# Fitting a minibinder to a bacterial phosphohydrolase

The surface this binder covered, on a bacterial metal-dependent phosphohydrolase, centred on a helix with exposed isoleucines, a phenylalanine and a lysine. A histidine-bearing loop ran along one side, and an arginine and a glutamine from another helix lay on the other. All the structures and binding outcomes described here were computed, and none was measured.

Target sequence: MSTTDIVADIFDRFARNGHREYGESVTQEQHALQTAHLAEQDGADDLLVAAALLHDFGHLLHDEDAAAKGIDAIHEQIGAKFLSQHFAPEVVEPGRLHVQAKRYLCAVSRGYHATLSPASVRSLALQGGPFTADEIDAFRQNPHWKAAVRLRHWDDGGKDPQMQTPPLEHYRSHIAAGLQK

Starting binder, 64 residues: SIYEEAQRLFLEYMYKHEKGKKNGKGDKVFDLFSDEETNLIIAYFINTSSKEIEKAYEEYAKKQ

The two are predicted to dock like this:
């Protein structure tokens, strides 16, 4: 697939599937745009902004969002694997790790657990709960672990129905900058 | 056929992912597949309806 084809495919998938609900307050596209916007406001580089935009892309990859148990996690893993075929690790890895970053923050950041939405609390238990000391050490070995922690905070904030963001077209250059050579 | 191979690989991935999720290792399941197998898994997922996936998986899981 050429560079132009993958960027166009991403825009097409947002156009077709971005209207789906993310939780109860925003759409999937709004969540992606808000996460990317927060990354920009926090001074993230272009690749990390692209990572924020695309971190939930797996949920847009399939034309139907099946709610069957276990399929949601398959969307995330397949999404990350699909993106890794086209994008640098700096774009893919922060998103792939952002669930682990939640478990990390619950273990190391006093009060973080209390800030989680009810949906995030429910999913935390299914994901294995707060990290143990050994899991913290393992997580910190990944070169993208700090980026994942930063992305987790933006992801947590990207559910505000009042937030205004740039349109998706604003991020075309960020997406293009992240493509593998 | 290529379709039958892609379906079988996808169902194997999905089954192992469900088992790995229960053990906290679901994110490592793709490590069990070659690049070529991974491409077939992704292609099957993208091109197959959720209802067909669910039906195929129910039949696959019964036989495990």
């Amino acid at each position: 697939m050429s560079t132009t084809d993958i960027v166009a495919d991403i825009f097409d998938r947002f156009a077709r599937n971005g209207h789906r609900e993310y939780g109860e307050s925003v759409t999937q596209e709004q969540h992606a745009l808000q996460t990317a916007h927060l990354a920009e406001q926090d001074g993230a580089d272009d690749l990390l902004v692209a990572a924020a935009l695309l971190h939930d892309f797996g949920h847009l990859l399939h034309d139907e969002d099946a709610a069957a148990k276990g399929i949601d996690a398959i969307h995330e893993q397949i999404g990350a694997k699909f993106l890794s075929q086209h994008f640098a690790p700096e774009v893919v890895e922060p998103g792939r790790l952002h669930v682990q970053a939640k478990r990390y923050l619950c273990a190391v950041s006093r009060g973080y657990h209390a800030t989680l939405s009810p949906a995030s609390v429910r999913s935390l238990a299914l994901q294995g709960g707060p990290f143990t000391a050994d899991e913290i050490d393992a997580f910190r070995q990944n070169p993208h672990w700090k980026a994942a922690v930063r992305l987790r905070h933006w992801d947590d904030g990207g559910k505000d129905p009042q937030m205004q963001t740039p349109p998706l077209e604003h991020y075309r250059s960020h997406i293009a900058a992240g493509l593998q050579k | 056929s290529i379709y039958e191979e892609a379906q079988r690989l996808f169902l194997e991935y999905m089954y192992k992912h469900e088992k790995g999720k229960k053990n906290g290792k679901g994110d490592k399941v793709f490590d069990l597949f070659s690049d070529e197998e991974t491409n077939l898994i992704i292609a099957y997922f993208i091109n197959t309806s959720s209802k067909e996936i669910e039906k195929a998986y129910e039949e696959y899981a019964k036989k495990q």

The binder had four helices. The first lay over target I71, I74 and I78, the second reached Q77 and R96, the third ran from Q85 past K81 to H62, and the fourth met the loop around A66. Each variant was made from, and compared with, the best design so far, called the working design. Swaps always refer to binder residues.

Variant 1. G26S replaced a glycine in the second helix that had no consistent contact with the target. Predicted binding was improved, and the swap was kept. The serine made no consistent contact either, so the interface did not explain the gain. Glycine is very flexible, and replacing it may have steadied the helix.

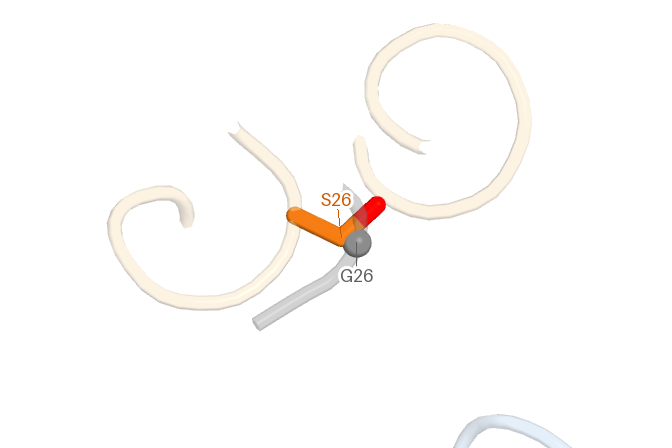
G26S, with no target residue near enough to draw; in the close-ups, old side chains are gray, new ones orange and target residues blue. Each close-up shows one of several predicted models, with close polar atoms joined by dashes; some don't hold up in repeat predictions, and the text doesn't count them.

Variant 2. In K21M+F45H, the lysine only grazed target A73, while the phenylalanine packed against H62, I74, H75 and I78 and hydrogen-bonded to H62 through the backbone. The pair ranked lower and was dropped. M21 just brushed target L126. H45 gained a hydrogen bond to target H75 but lost I74, and binder M14 came away from I71. A polar ring may have suited this greasy patch less well, though neither swap was tested alone.

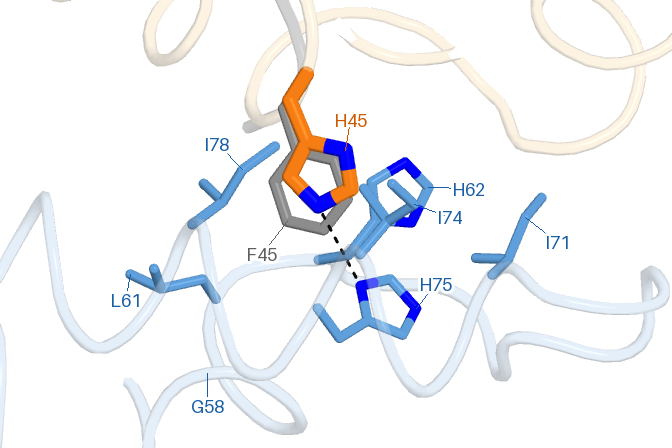
F45H among target L61, H62, I71, I74, H75 and I78.

Variant 3. T38E+E54W changed a threonine resting on target K81 and a glutamate resting on A68. Predicted binding was weaker, so neither was kept. E38 formed a salt bridge with K81, and W54 lay against target K69 and I71. Elsewhere, binder D27 lost its salt bridge to R96, M14 lost I71 and I46 lost L61. The larger side chains may have made their new contacts at the expense of the overall fit.

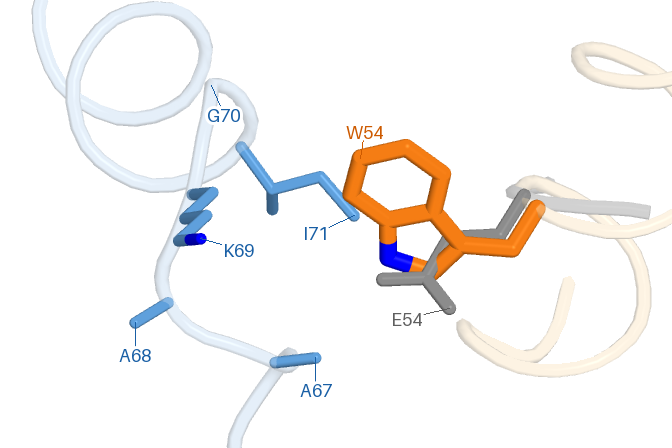
E54W beside the target stretch from A67 to I71.

Variant 4. K21M+I53L paired the swap near target A73 with a change to an isoleucine that packed on I71. This variant ranked higher and became the working design. M21 now settled on A73, L53 stayed on I71, and binder S50 gained packing and a hydrogen bond with target E64. Methionine plausibly suited the small nonpolar alanine, and leucine may have seated the fourth helix better, but the credit could not be divided.

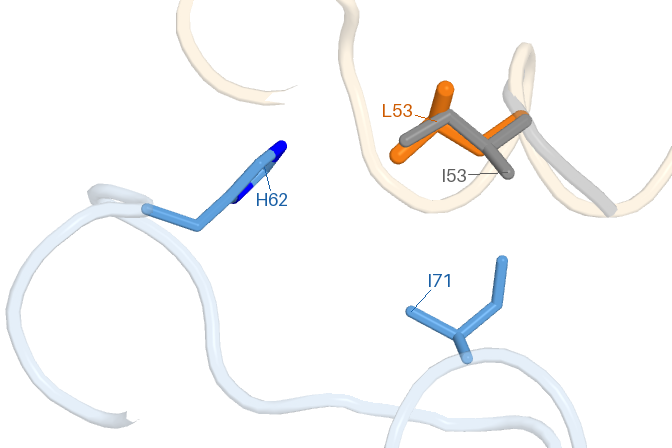
I53L with target H62 and I71.

Variant 5. D27L+F30L replaced an aspartate that formed a salt bridge with target R96 and a hydrogen bond with Q100, along with a phenylalanine lying across Q77, I78 and K81. Predicted binding was sharply reduced, and both were discarded. L27 merely packed on Q100. L30 no longer reached I78, and binder I46 lost target F82. The loss of polar bonds, of nonpolar coverage or of both could have been responsible.

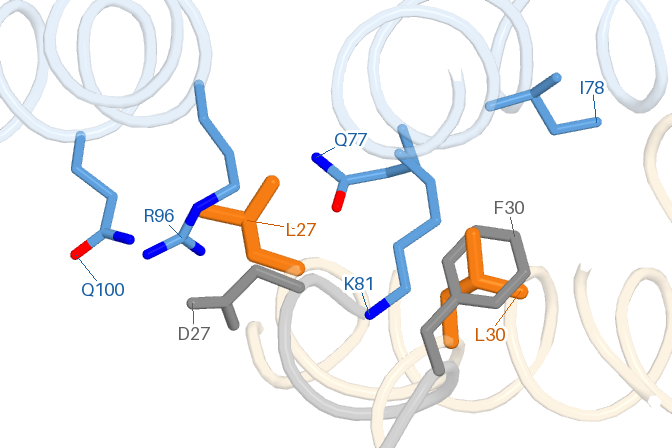
F30L and D27L with target Q77, I78, K81, R96 and Q100.

Variant 6. D27L+T48Q combined the same aspartate swap with a change to a loop threonine that had a backbone hydrogen bond with target H62. The pair was predicted to be very harmful and was set aside. Q48 kept that bond and binder F45 picked up target L61, but S50 lost E64, and L27 again had no bond to R96 or Q100. Two large drops sharing D27L suggested that leucine was a poor partner for these polar residues.

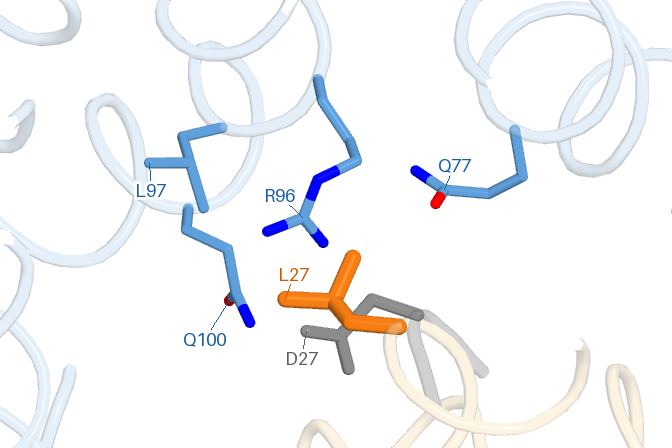
D27L facing target Q77, R96, L97 and Q100.

Variant 7. D27S+E54M changed that aspartate together with the glutamate, which now hydrogen-bonded to the backbone of target A67 and A68 and packed on both and on I71. It ranked lower, leaving the working design as it was. S27 hardly reached target Q77 and Q100, while M54 kept packing on A68 and I71 without the hydrogen bonds. Serine was probably too short to engage R96, although both positions had given up polar contacts.

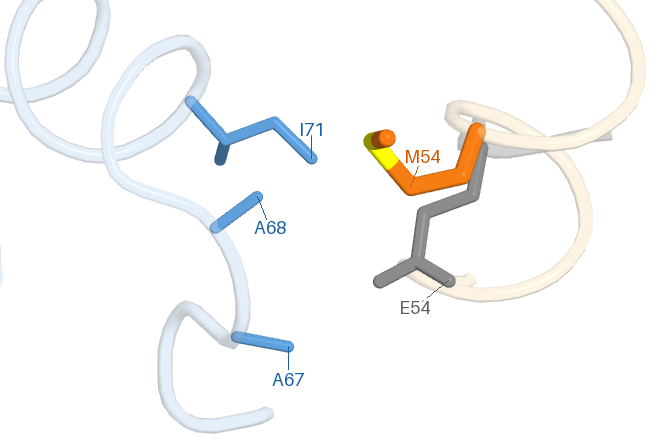
E54M against target A67, A68 and I71.

Variant 8. Y13L+I46F altered a tyrosine covering target I74 and I78 and an isoleucine touching L61 and F82. Predicted binding was much weaker, and the pair was rejected. Both new residues kept the same partners, but their neighbours rearranged. Binder F10 moved from I74 to I78, I42 lost K81, and F45 traded I74 for L61, while S50 gained a hydrogen bond to H62. Shrinking one side chain and enlarging another may have spoiled a close fit, even though both were hydrophobic.

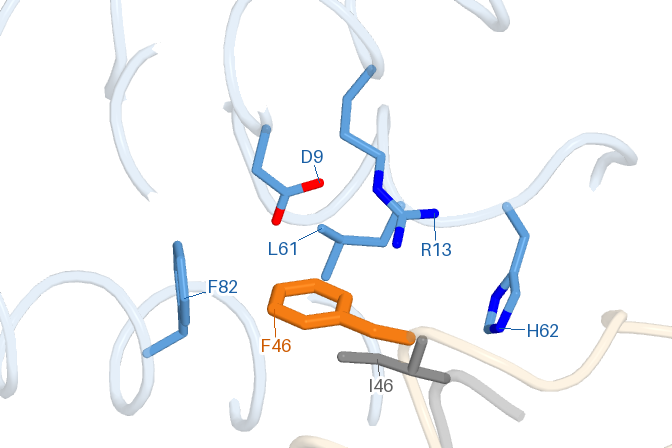
I46F with target D9, R13, L61, H62 and F82.

Variant 9. D27H+T38S replaced the aspartate bonded to target R96 and Q100 and the threonine on K81. Predicted binding was stronger, and both swaps were carried forward. H27 made a backbone hydrogen bond with R96 and packed on Q100. S38 still touched K81, which gained a salt bridge with binder D35. The smaller serine may have given the lysine room to reach that aspartate.

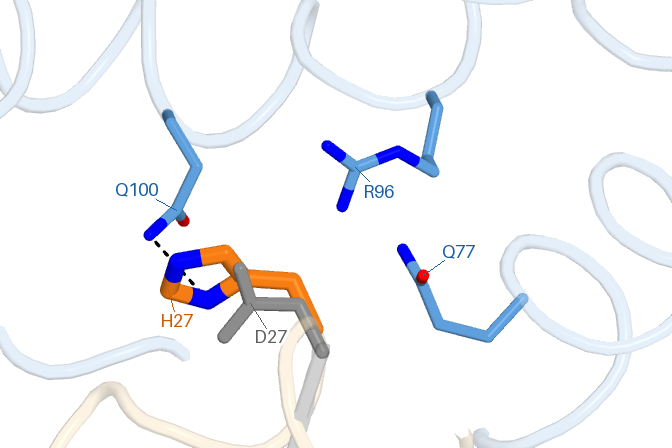
D27H with target Q77, R96 and Q100.

Variant 10. F30Y added a hydroxyl to the ring lying on target Q77, I78 and K81. The variant ranked far lower and was not kept. Y30 reached target A80 and R96 and made a backbone hydrogen bond with K81, but it left I78. Binder H17 also lost Q77, H27 lost its bond to R96, and F45 lost I74. The hydroxyl probably forced the ring into a new position. Like leucine earlier, tyrosine failed to cover I78.

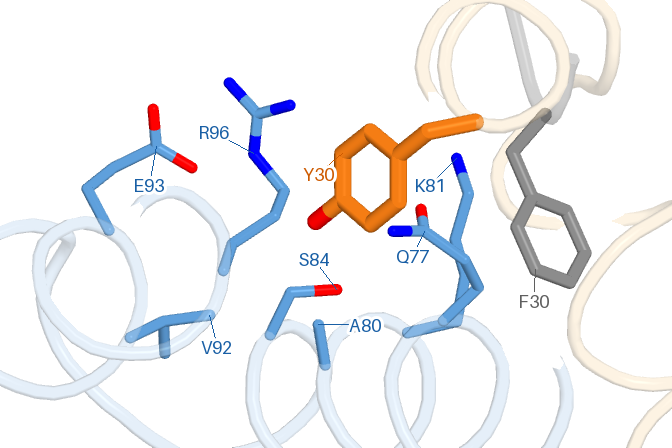
F30Y with target Q77, A80, K81, S84, V92, E93 and R96.

Variant 11. N39D+F45I changed an asparagine hydrogen-bonded to target Q85 and the phenylalanine nestled among H62, I74, H75 and I78. Predicted binding was greatly reduced, so the working design stood. The binder shifted on the target, with its first helix moving toward G70 and I71. D39 exchanged Q85 for a salt bridge with K81, and I45 touched only I71 and I78, losing the bond to H62. The phenyl ring may have been an anchor, but the change at 39 could also have contributed.

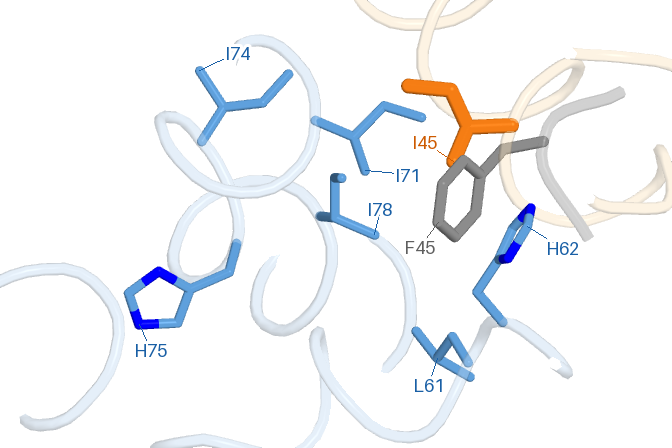
F45I among target L61, H62, I71, I74, H75 and I78.

Variant 12. Y13F+T48N removed the hydroxyl from the ring on target I74 and I78 and replaced the threonine with the backbone bond to H62. The pair was predicted to be harmful and was dropped. F13 and N48 both kept those interactions, so the contacts offered no explanation.

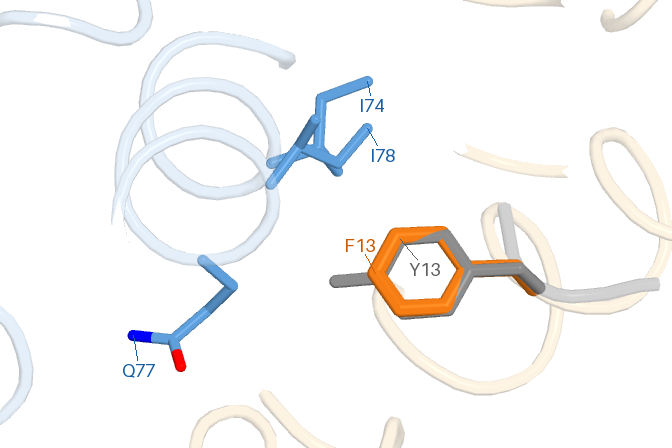
Y13F over target I74, Q77 and I78.

Variant 13. Y13F+E54M combined the same ring swap with a change to the glutamate, which at this stage bonded to the backbone of target A68 and packed on A68 and I71. Predicted binding was essentially unchanged, and the pair was not adopted. F13 still covered I74 and I78, while M54 touched only I71. The tyrosine hydroxyl seemed dispensable, which pointed to T48N as the likelier problem in variant 12.

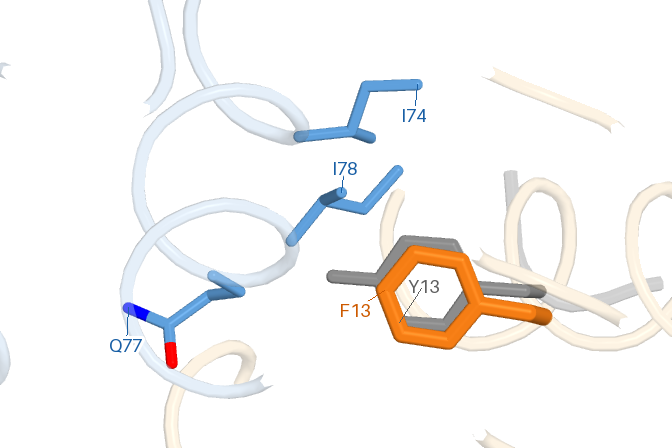
Y13F beside target I74, Q77 and I78.

Variant 14. E54M alone replaced the glutamate next to target A68 and I71. It was predicted to be harmless but no better, so E54 stayed. Methionine packed on both residues without the hydrogen bond, and binder S50 lost its packing on target E64. The bond apparently mattered little, making D27S the more probable cause of the drop in variant 7.

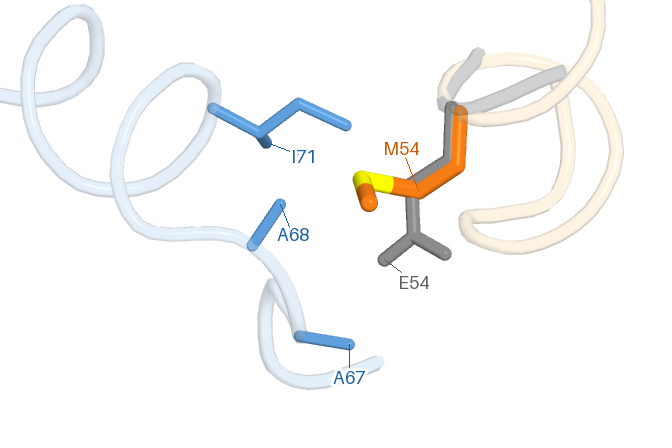
E54M next to target A67, A68 and I71.

Variant 15. A43S changed an alanine in the third helix that had no lasting target contact. It ranked about level with the working design and was not taken up. Serine also stayed clear of the target, consistent with a small change outside the interface.

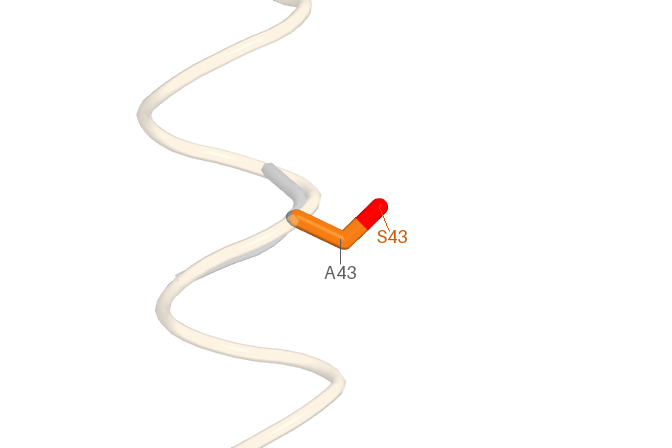
A43S, with no target residue near enough to draw.

Variant 16. H27D put aspartate back in place of the histidine that had a backbone bond with target R96 and packed on Q100. Predicted binding was about the same, and H27 was retained. The salt bridge to R96 and the hydrogen bond to Q100 returned, while binder S50 lost its packing on E64. Since either residue served here, T38S was probably the main source of the gain in variant 9.

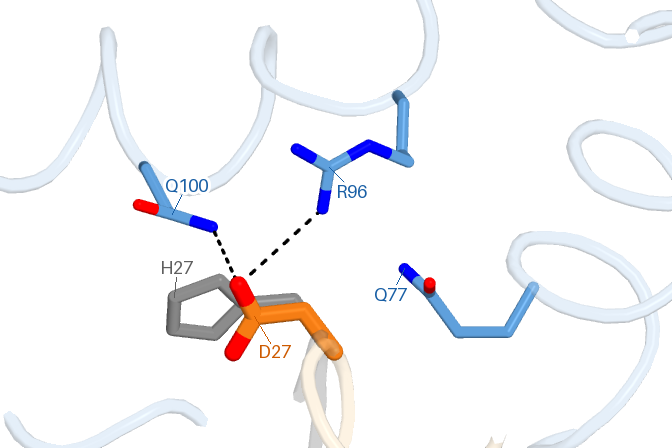
H27D with target Q77, R96 and Q100.

The best design overall was variant 9, which carried K21M+G26S+D27H+T38S+I53L. It ranked far higher than the start, and its interface was predicted with confidence.

Final binder: SIYEEAQRLFLEYMYKHEKGMKNGKSHKVFDLFSDEESNLIIAYFINTSSKELEKAYEEYAKKQ

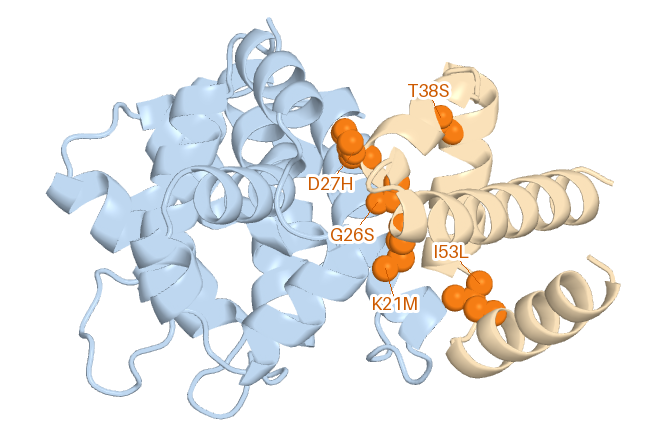
The final complex, with the target pale blue, the binder pale orange and the side chains that differ from the start as orange spheres.

## What this target wants from a binder

The predictions favored close nonpolar coverage of target I71, I74 and I78, extending to L61 and F82. Binder F30 and F45 lay at the heart of it, supported by F10, M14, I42 and I46. Every variant that changed either central phenylalanine ranked lower, though only F30Y was tested alone. Position 13 accepted tyrosine or phenylalanine, and M21 on target A73 and L53 on I71 were favored as a pair.

Around that core, the predictions favored aspartate or histidine at binder position 27 to engage target R96, and a small serine at 38, with D35 pairing with target K81. The best design also kept N39 bonded to target Q85 and T48 to H62. Serine was preferred to glycine at 26, away from the target, while 54 tolerated methionine and 43 tolerated serine.

The clearest thing to avoid was tyrosine at 30. Paired swaps also argued against leucine or serine at 27, glutamine or asparagine at 48, and the combinations Y13L+I46F and T38E+E54W. New salt bridges and hydrogen bonds did not rescue predicted binding when the nonpolar core lost its fit.